# Tuning a minibinder against glutathione transferase

Target, glutathione transferase (possibly a single domain of it): MRHDAVGTAPYDACMTDLPQPSEASVSSVEIEHRFEAPLAVVWRAWTDPERVSRWWGSDPDGVVTSAELDVRVGGRFEISFRDPSGDAHTSRGEYLRVEEPDVLDFTWSWESEPGAVSRVTVELVGDGDATVMRFVHGELVGVSSHDYAPGWRRTFGKLDAVLADQR

Starting design, an 87-residue minibinder: MEKEAKELIKMFEKDRKNRKKFVKEAVKVLMEFIKEGKSAEEFVEIIRELSGGSSRLVFYIKVAASIAKRKLRKEKKKKGGGTKKKQ

Predicted structure:
Amino acid sequence: MRHDAVGTAPYDACMTDLPQPSEASVSSVEIEHRFEAPLAVVWRAWTDPERVSRWWGSDPDGVVTSAELDVRVGGRFEISFRDPSGDAHTSRGEYLRVEEPDVLDFTWSWESEPGAVSRVTVELVGDGDATVMRFVHGELVGVSSHDYAPGWRRTFGKLDAVLADQR
Amino acid sequence: MEKEAKELIKMFEKDRKNRKKFVKEAVKVLMEFIKEGKSAEEFVEIIRELSGGSSRLVFYIKVAASIAKRKLRKEKKKKGGGTKKKQ
């Protein structure tokens, strides 16, 4: 079963260029992305269960089957979806920071691997009718960011399409 | 450029959670530099070098540069649109 929007792969240490211990042999996915939608609209896309249901998951043909979000510090979220193959996935976490309209910070785990907890930070800045996002999915123990970034980029491409449909 | 960049870096490090205030100050600095004919992109690179490649700081400075450019285009449009007759 595949994690979230990215696959899992061993971190390649053959070059002996190991990451600094300050990251505890972990990696992160960091993506800057520009959405052609106003800040408040992008915030709702991340925080409204109905809107999240339209874009969550990296498979373009995947279907969200439930989305429960309690968007407040200490609140929890749980989003379930299926691949076209019928495989089911559930991601969940706890909100650590909710600073509308520009910061969302939460923990992340798969239902199938509850002990593998990571962290996502979303930072949004409005620029006229557009929004620029800094997205960081960090604390990914034993994995390489090279293997996770494509899945998230596909997921944000789905969000781009949803936002364009609303214009 | 270097002095203003160091001040912004110092501000960012001192209050990392007040992003709105930081962006507003960075926009002001960038607007003044652009009005003087200086490159916003050069300022971004100076920030990158002086901060040791801080991706978060560089992100906010790049967005501030985009905002500054947009605000200056808007100022030119308003001034070029003429003045309503005063009573």

The site lies on the target's β-strands, where a hydrophobic patch formed by Val125 and Val132 sits among charged residues. These include the acidic Glu30, Glu32, Glu99, Asp102, Glu123 and Asp127, and the basic Arg34, Arg97 and Arg134. The binder meets this surface mainly with helix 4, and also with Arg19 of its helix 2.

All structures and binding outcomes described here come from computation, and none has been measured. Each mutant is made from the best design so far, called the incumbent, and compared with it.

## The contact face of helix 4

S66K puts lysine in place of binder Ser66, which hydrogen-bonds to target Asp127. Predicted affinity is essentially unchanged, and the starting design remains the incumbent. The lysine gives up that bond and only grazes target Glu32, while binder Arg19 gains a salt bridge to target Asp102. Either the serine's bond is worth little or the new bridge offsets its loss.

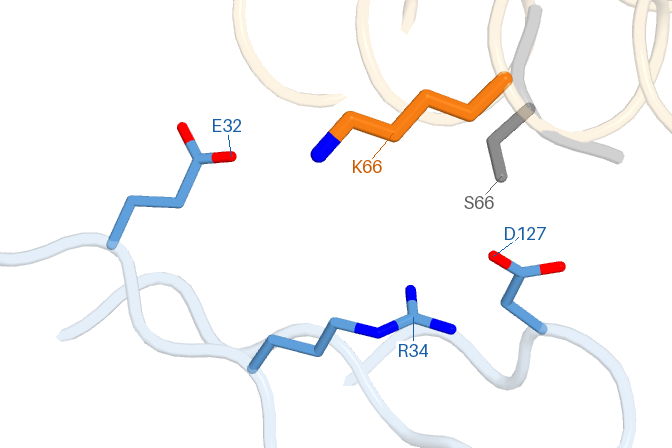
S66K beside target Glu32, Arg34 and Asp127, with the old side chain in gray, the new one in orange and target residues in blue. Throughout, dashed lines are the polar contacts of just the one model drawn; a bond that most other predictions lack is treated as absent in the text.

Binder Phe59 rests against target Val125, Val132 and Met133, as well as Glu32 and Arg134. F59Q exchanges its ring for a polar amide. Predicted binding is far weaker, and the mutant is dropped. It cannot be placed reliably on the target, so its contacts are unknown, but glutamine is probably a poor cover for the hydrophobic valines.

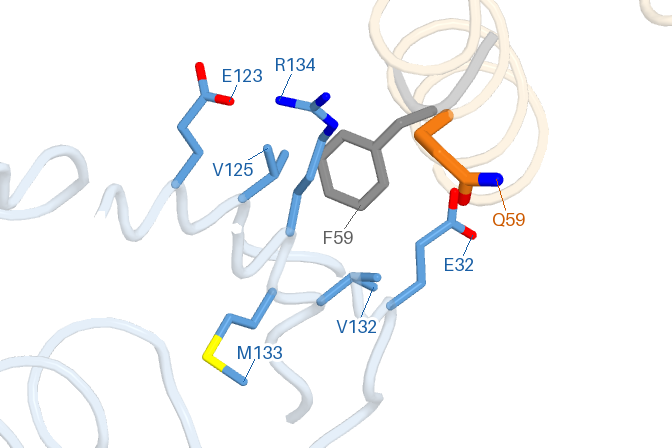
F59Q laid onto the incumbent's pose, with target Glu32, Glu123, Val125, Val132, Met133 and Arg134.

F59Y retains the ring that lies over those valines and adds a hydroxyl to its tip. Predicted affinity falls steeply, so Phe59 stays. Again no trustworthy binding geometry emerges. Being aromatic is apparently not enough here: the hydroxyl may lack room, or may be buried without a hydrogen-bond partner.

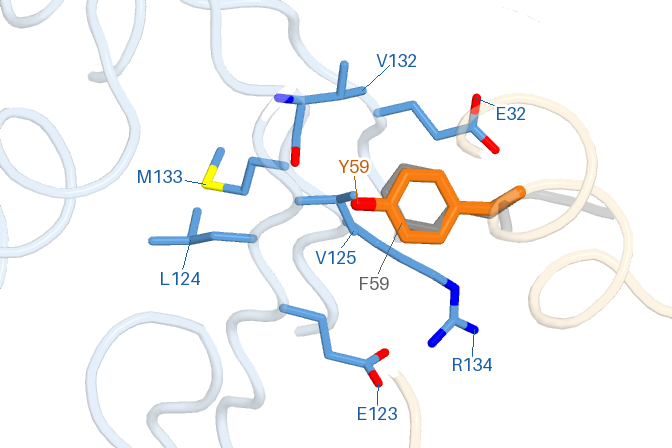
F59Y laid onto the incumbent's pose, with target Glu32, Glu123, Leu124, Val125, Val132, Met133 and Arg134.

The binder's neighbouring Tyr60 leans on target Glu123 and Val125 and hydrogen-bonds to the glutamate. Y60I substitutes a branched hydrocarbon. Predicted binding holds about level, which leaves the incumbent in place.

Isoleucine only brushes target Val125, and the binder shifts. Its Phe59 now contacts target Glu123, its Ser55 loses a hydrogen bond to target Glu30, and its Arg56 leaves target Arg134 and comes near target Arg97. The tyrosine's hydrogen bond seems dispensable, at least when the replacement is hydrophobic.

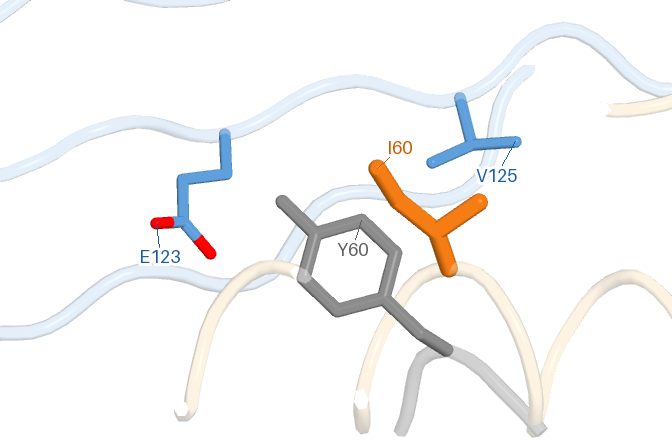
Y60I with target Glu123 and Val125.

S55R introduces a long, positive side chain at binder Ser55, which hydrogen-bonds to target Glu30 and Arg134. The result is a large fall in predicted affinity, and the serine is retained. The modelled complex is too uncertain to yield contacts. Although arginine could in principle pair with the target's Glu30, it plausibly crowds this spot and repels the target's Arg134.

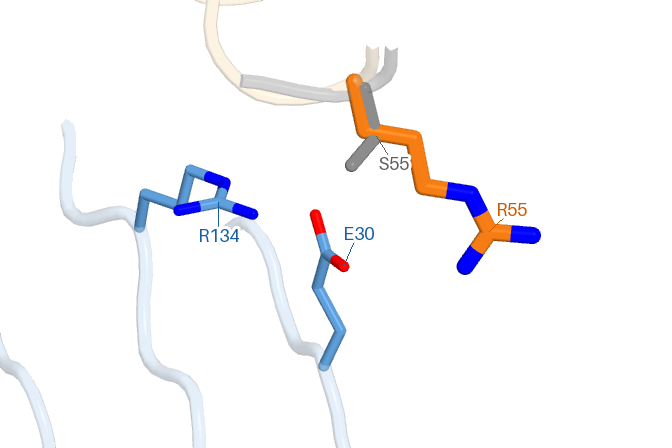
S55R laid onto the incumbent's pose, with target Glu30 and Arg134.

F59A trims binder Phe59, the ring covering target Val125 and Val132, to a methyl group. Predicted binding becomes much weaker, and the mutant is set aside. No dependable pose is found. Alanine is nonpolar and suits a helix, so the likely problem is that it is too small to cover the patch.

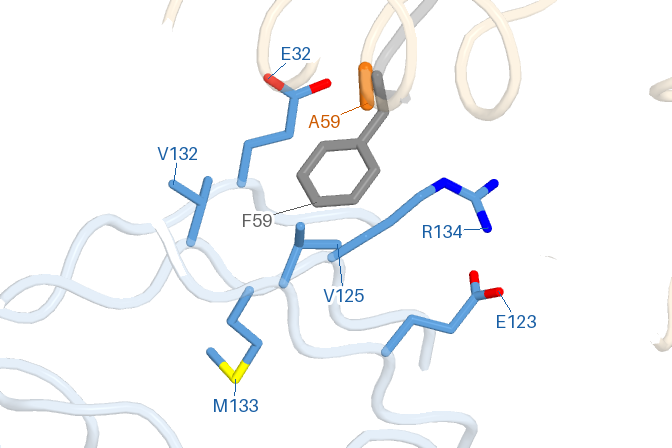
F59A laid onto the incumbent's pose, with target Glu32, Glu123, Val125, Val132, Met133 and Arg134.

## Around target Asp127 and Glu123

Farther along helix 4, binder Arg70 forms a salt bridge with target Asp127 and lies against Gly128 in a target loop. With R70Y, predicted affinity falls, and the incumbent stands. Tyrosine preserves the glycine contact but cannot supply the charge pairing, which probably explains the decline. A new bridge from binder Arg19 to target Asp102 does not make up the difference.

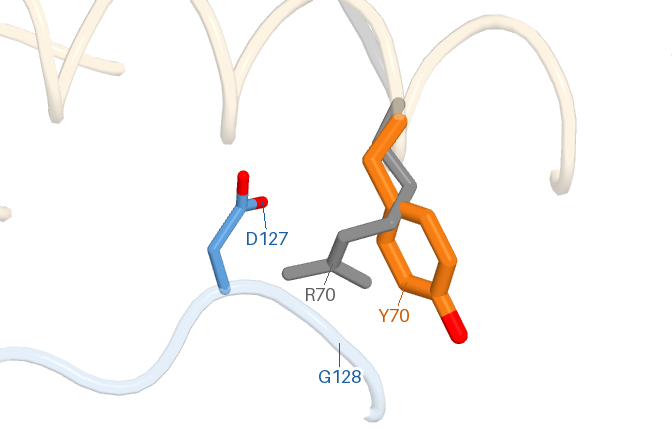
R70Y with target Asp127 and Gly128.

R56Y replaces an arginine with mixed surroundings: binder Arg56 pairs with target Glu123 but also presses against the like-charged target Arg134. This mutant is predicted to bind far more weakly and is not kept.

The tyrosine hardly reaches either partner. In addition, binder Tyr60 loses its hold on target Glu123 and binder Ser66 its bond to target Asp127, although Arg19 again bridges to target Asp102. The arginine's salt bridge appears to be worth more than any relief from repulsion.

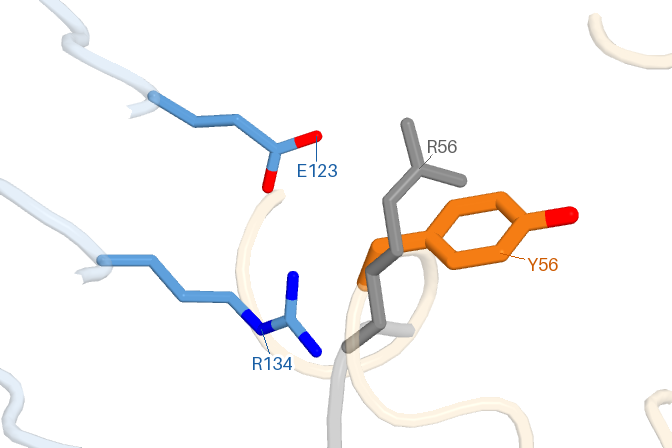
R56Y with target Glu123 and Arg134.

Y60N places a short amide where binder Tyr60 meets target Glu123 and Val125. Predicted affinity drops sharply, so the tyrosine remains. Like isoleucine, asparagine makes only glancing contact with target Val125, the binder shifts, and its Ser55 lets go of target Glu30. Such similar contacts do not explain the different outcomes. Position 60 may need hydrophobic bulk, or asparagine's low helix propensity may unsettle helix 4.

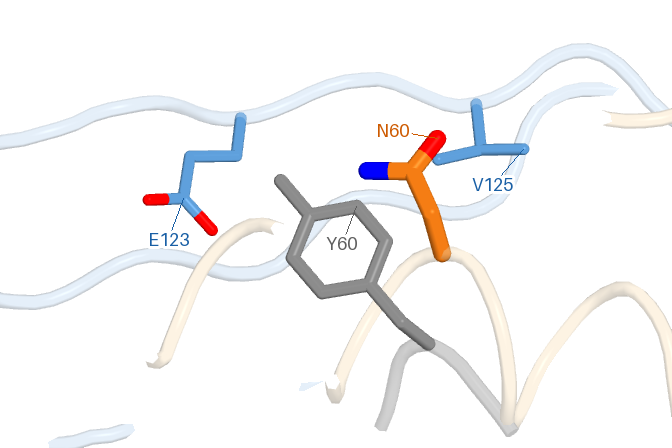
Y60N with target Glu123 and Val125.

## The binder's loop and the charged flanks

Lys17 sits in a binder loop and has no lasting contact with the target. K17E reverses its charge. Predicted binding is far stronger, and this mutant becomes the incumbent.

Glu17 forms a salt bridge with target Arg97, and binder Arg19 adds one with target Asp102. The Arg19 bridge has also appeared in mutants that brought no benefit, so the pairing with Arg97 is the likelier cause. Binder Arg19 already lies close to that target arginine, and an acid nearby may also ease their repulsion. A residue with no contacts can thus be within reach of a useful one.

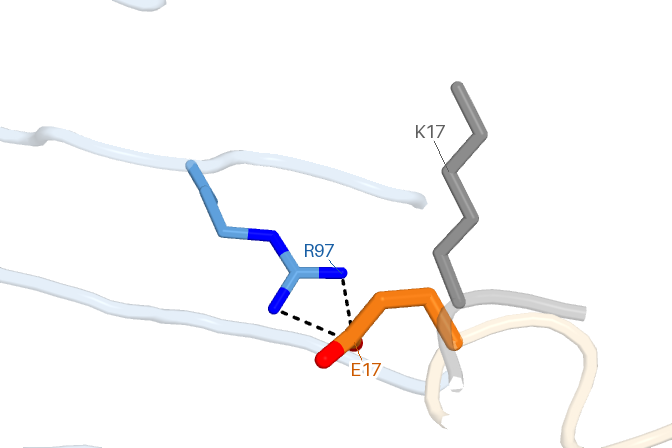
K17E with target Arg97.

R70Y is now made in the design carrying Glu17, where binder Arg70 touches target Asp127 and Gly128 and pairs with the aspartate's charge. Predicted binding is weaker, and Arg70 stays. Only the glycine contact survives. The same result in both backgrounds supports a local role for this salt bridge.

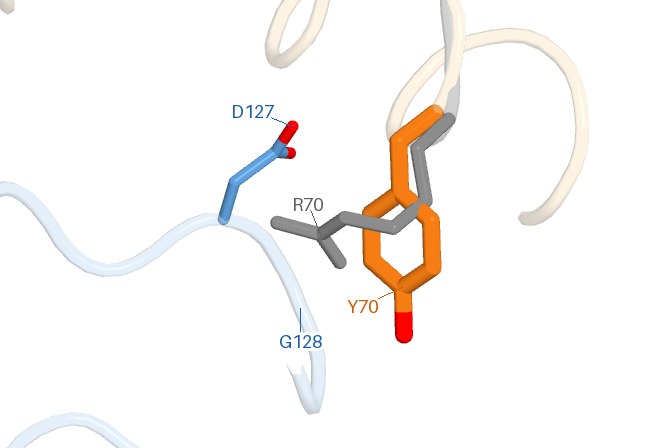
R70Y in the Glu17 design, with target Asp127 and Gly128.

In the same background, R56Y removes the binder arginine that bridges to target Glu123 and flanks target Arg134. Predicted affinity falls a long way, leaving the incumbent unchanged. This time the tyrosine does settle against Arg134. Elsewhere, binder Lys20 gains a bridge to target Asp102, while binder Arg19 loses its bridge to target Glu99. Both R56Y mutants lack the charge pair with target Glu123, making that the most plausible shared cause.

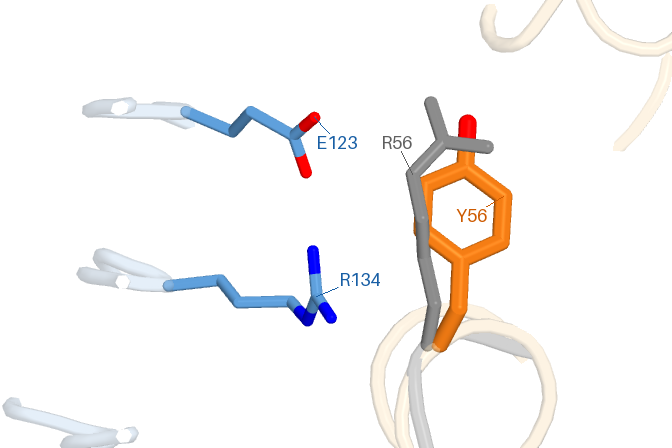
R56Y in the Glu17 design, with target Glu123 and Arg134.

E17R turns binder Glu17, the partner of target Arg97, into an arginine. Weaker predicted binding follows, so the glutamate is carried forward. Two positive side chains now face each other in place of the salt bridge, although binder Phe59 gains contact with target Val125. Since lysine and arginine both trail glutamate, negative charge is probably what counts at this position.

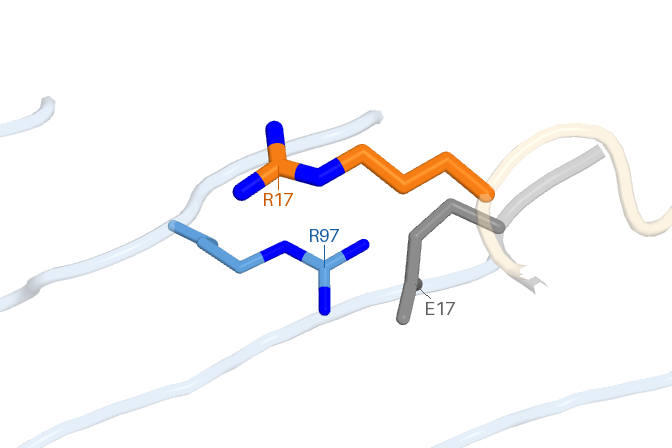
E17R with target Arg97.

## Over the target's valine patch

Binder Val63, one helical turn from Phe59, contacts target Val125 and Val132. V63A shortens it to a methyl group. Predicted affinity rises, and the mutant, which also carries K17E, becomes the incumbent.

Alanine keeps only the contact with target Val125, but binder Phe59 gains packing against that valine, and binder Arg56 against target Glu123. The smaller residue may let the helix seat more closely, and alanine also favors a helix more than β-branched valine does. It pays to judge a substitution by its effect on the neighbours as well as by its own contacts.

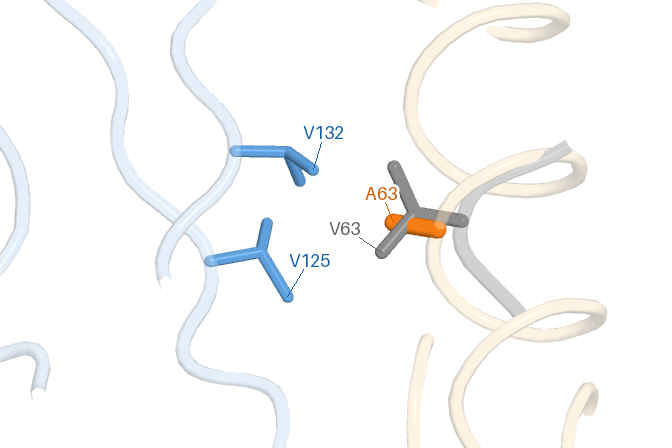
V63A with target Val125 and Val132.

With Ala63 in place, F59L swaps in leucine for the binder ring that spans target Glu32, Val125, Val132, Met133 and Arg134. Predicted binding is very much weaker, and the substitution is discarded. The mutant has no well-defined placement on the target. Taken with glutamine, tyrosine and alanine, leucine suggests that the patch calls for phenylalanine's particular combination of size, flatness and a nonpolar tip.

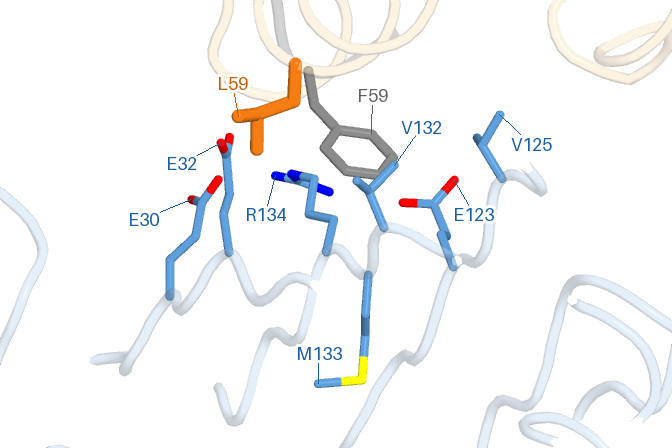
F59L laid onto the incumbent's pose, with target Glu30, Glu32, Glu123, Val125, Val132, Met133 and Arg134.

## The whole interface

The best design is K17E/V63A. Its predicted binding is far stronger than that of the starting design, and its interface is modelled with confidence.

Final sequence: MEKEAKELIKMFEKDRENRKKFVKEAVKVLMEFIKEGKSAEEFVEIIRELSGGSSRLVFYIKAAASIAKRKLRKEKKKKGGGTKKKQ

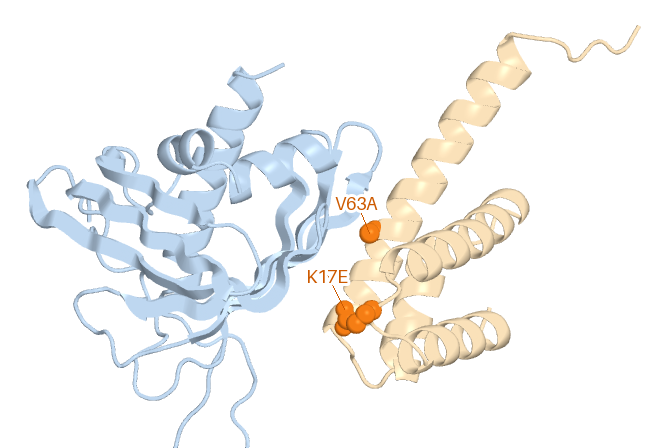
The whole final complex, with the target in pale blue, the binder in pale orange and the K17E/V63A side chains as orange spheres.

Against this target, the predictions favor a helix that lays Phe59 over the target's Val125 and Val132, with a small Ala63 beside it. Binder position 60 accepts tyrosine or isoleucine, and position 55 does far better with a compact, hydrogen-bonding serine than with arginine. Around this core, the predictions favor complementary charges: binder Glu17 for target Arg97, binder Arg56 for target Glu123, and binder Arg70 for target Asp127. Binder position 66 seems more forgiving, taking serine or lysine.

The binder changes to avoid, by the same predictions, are replacing Phe59 even with a close relative, putting asparagine at 60, trading Arg56 or Arg70 for tyrosine, and placing a positive side chain at 17 or 55, each of which lies near a target arginine.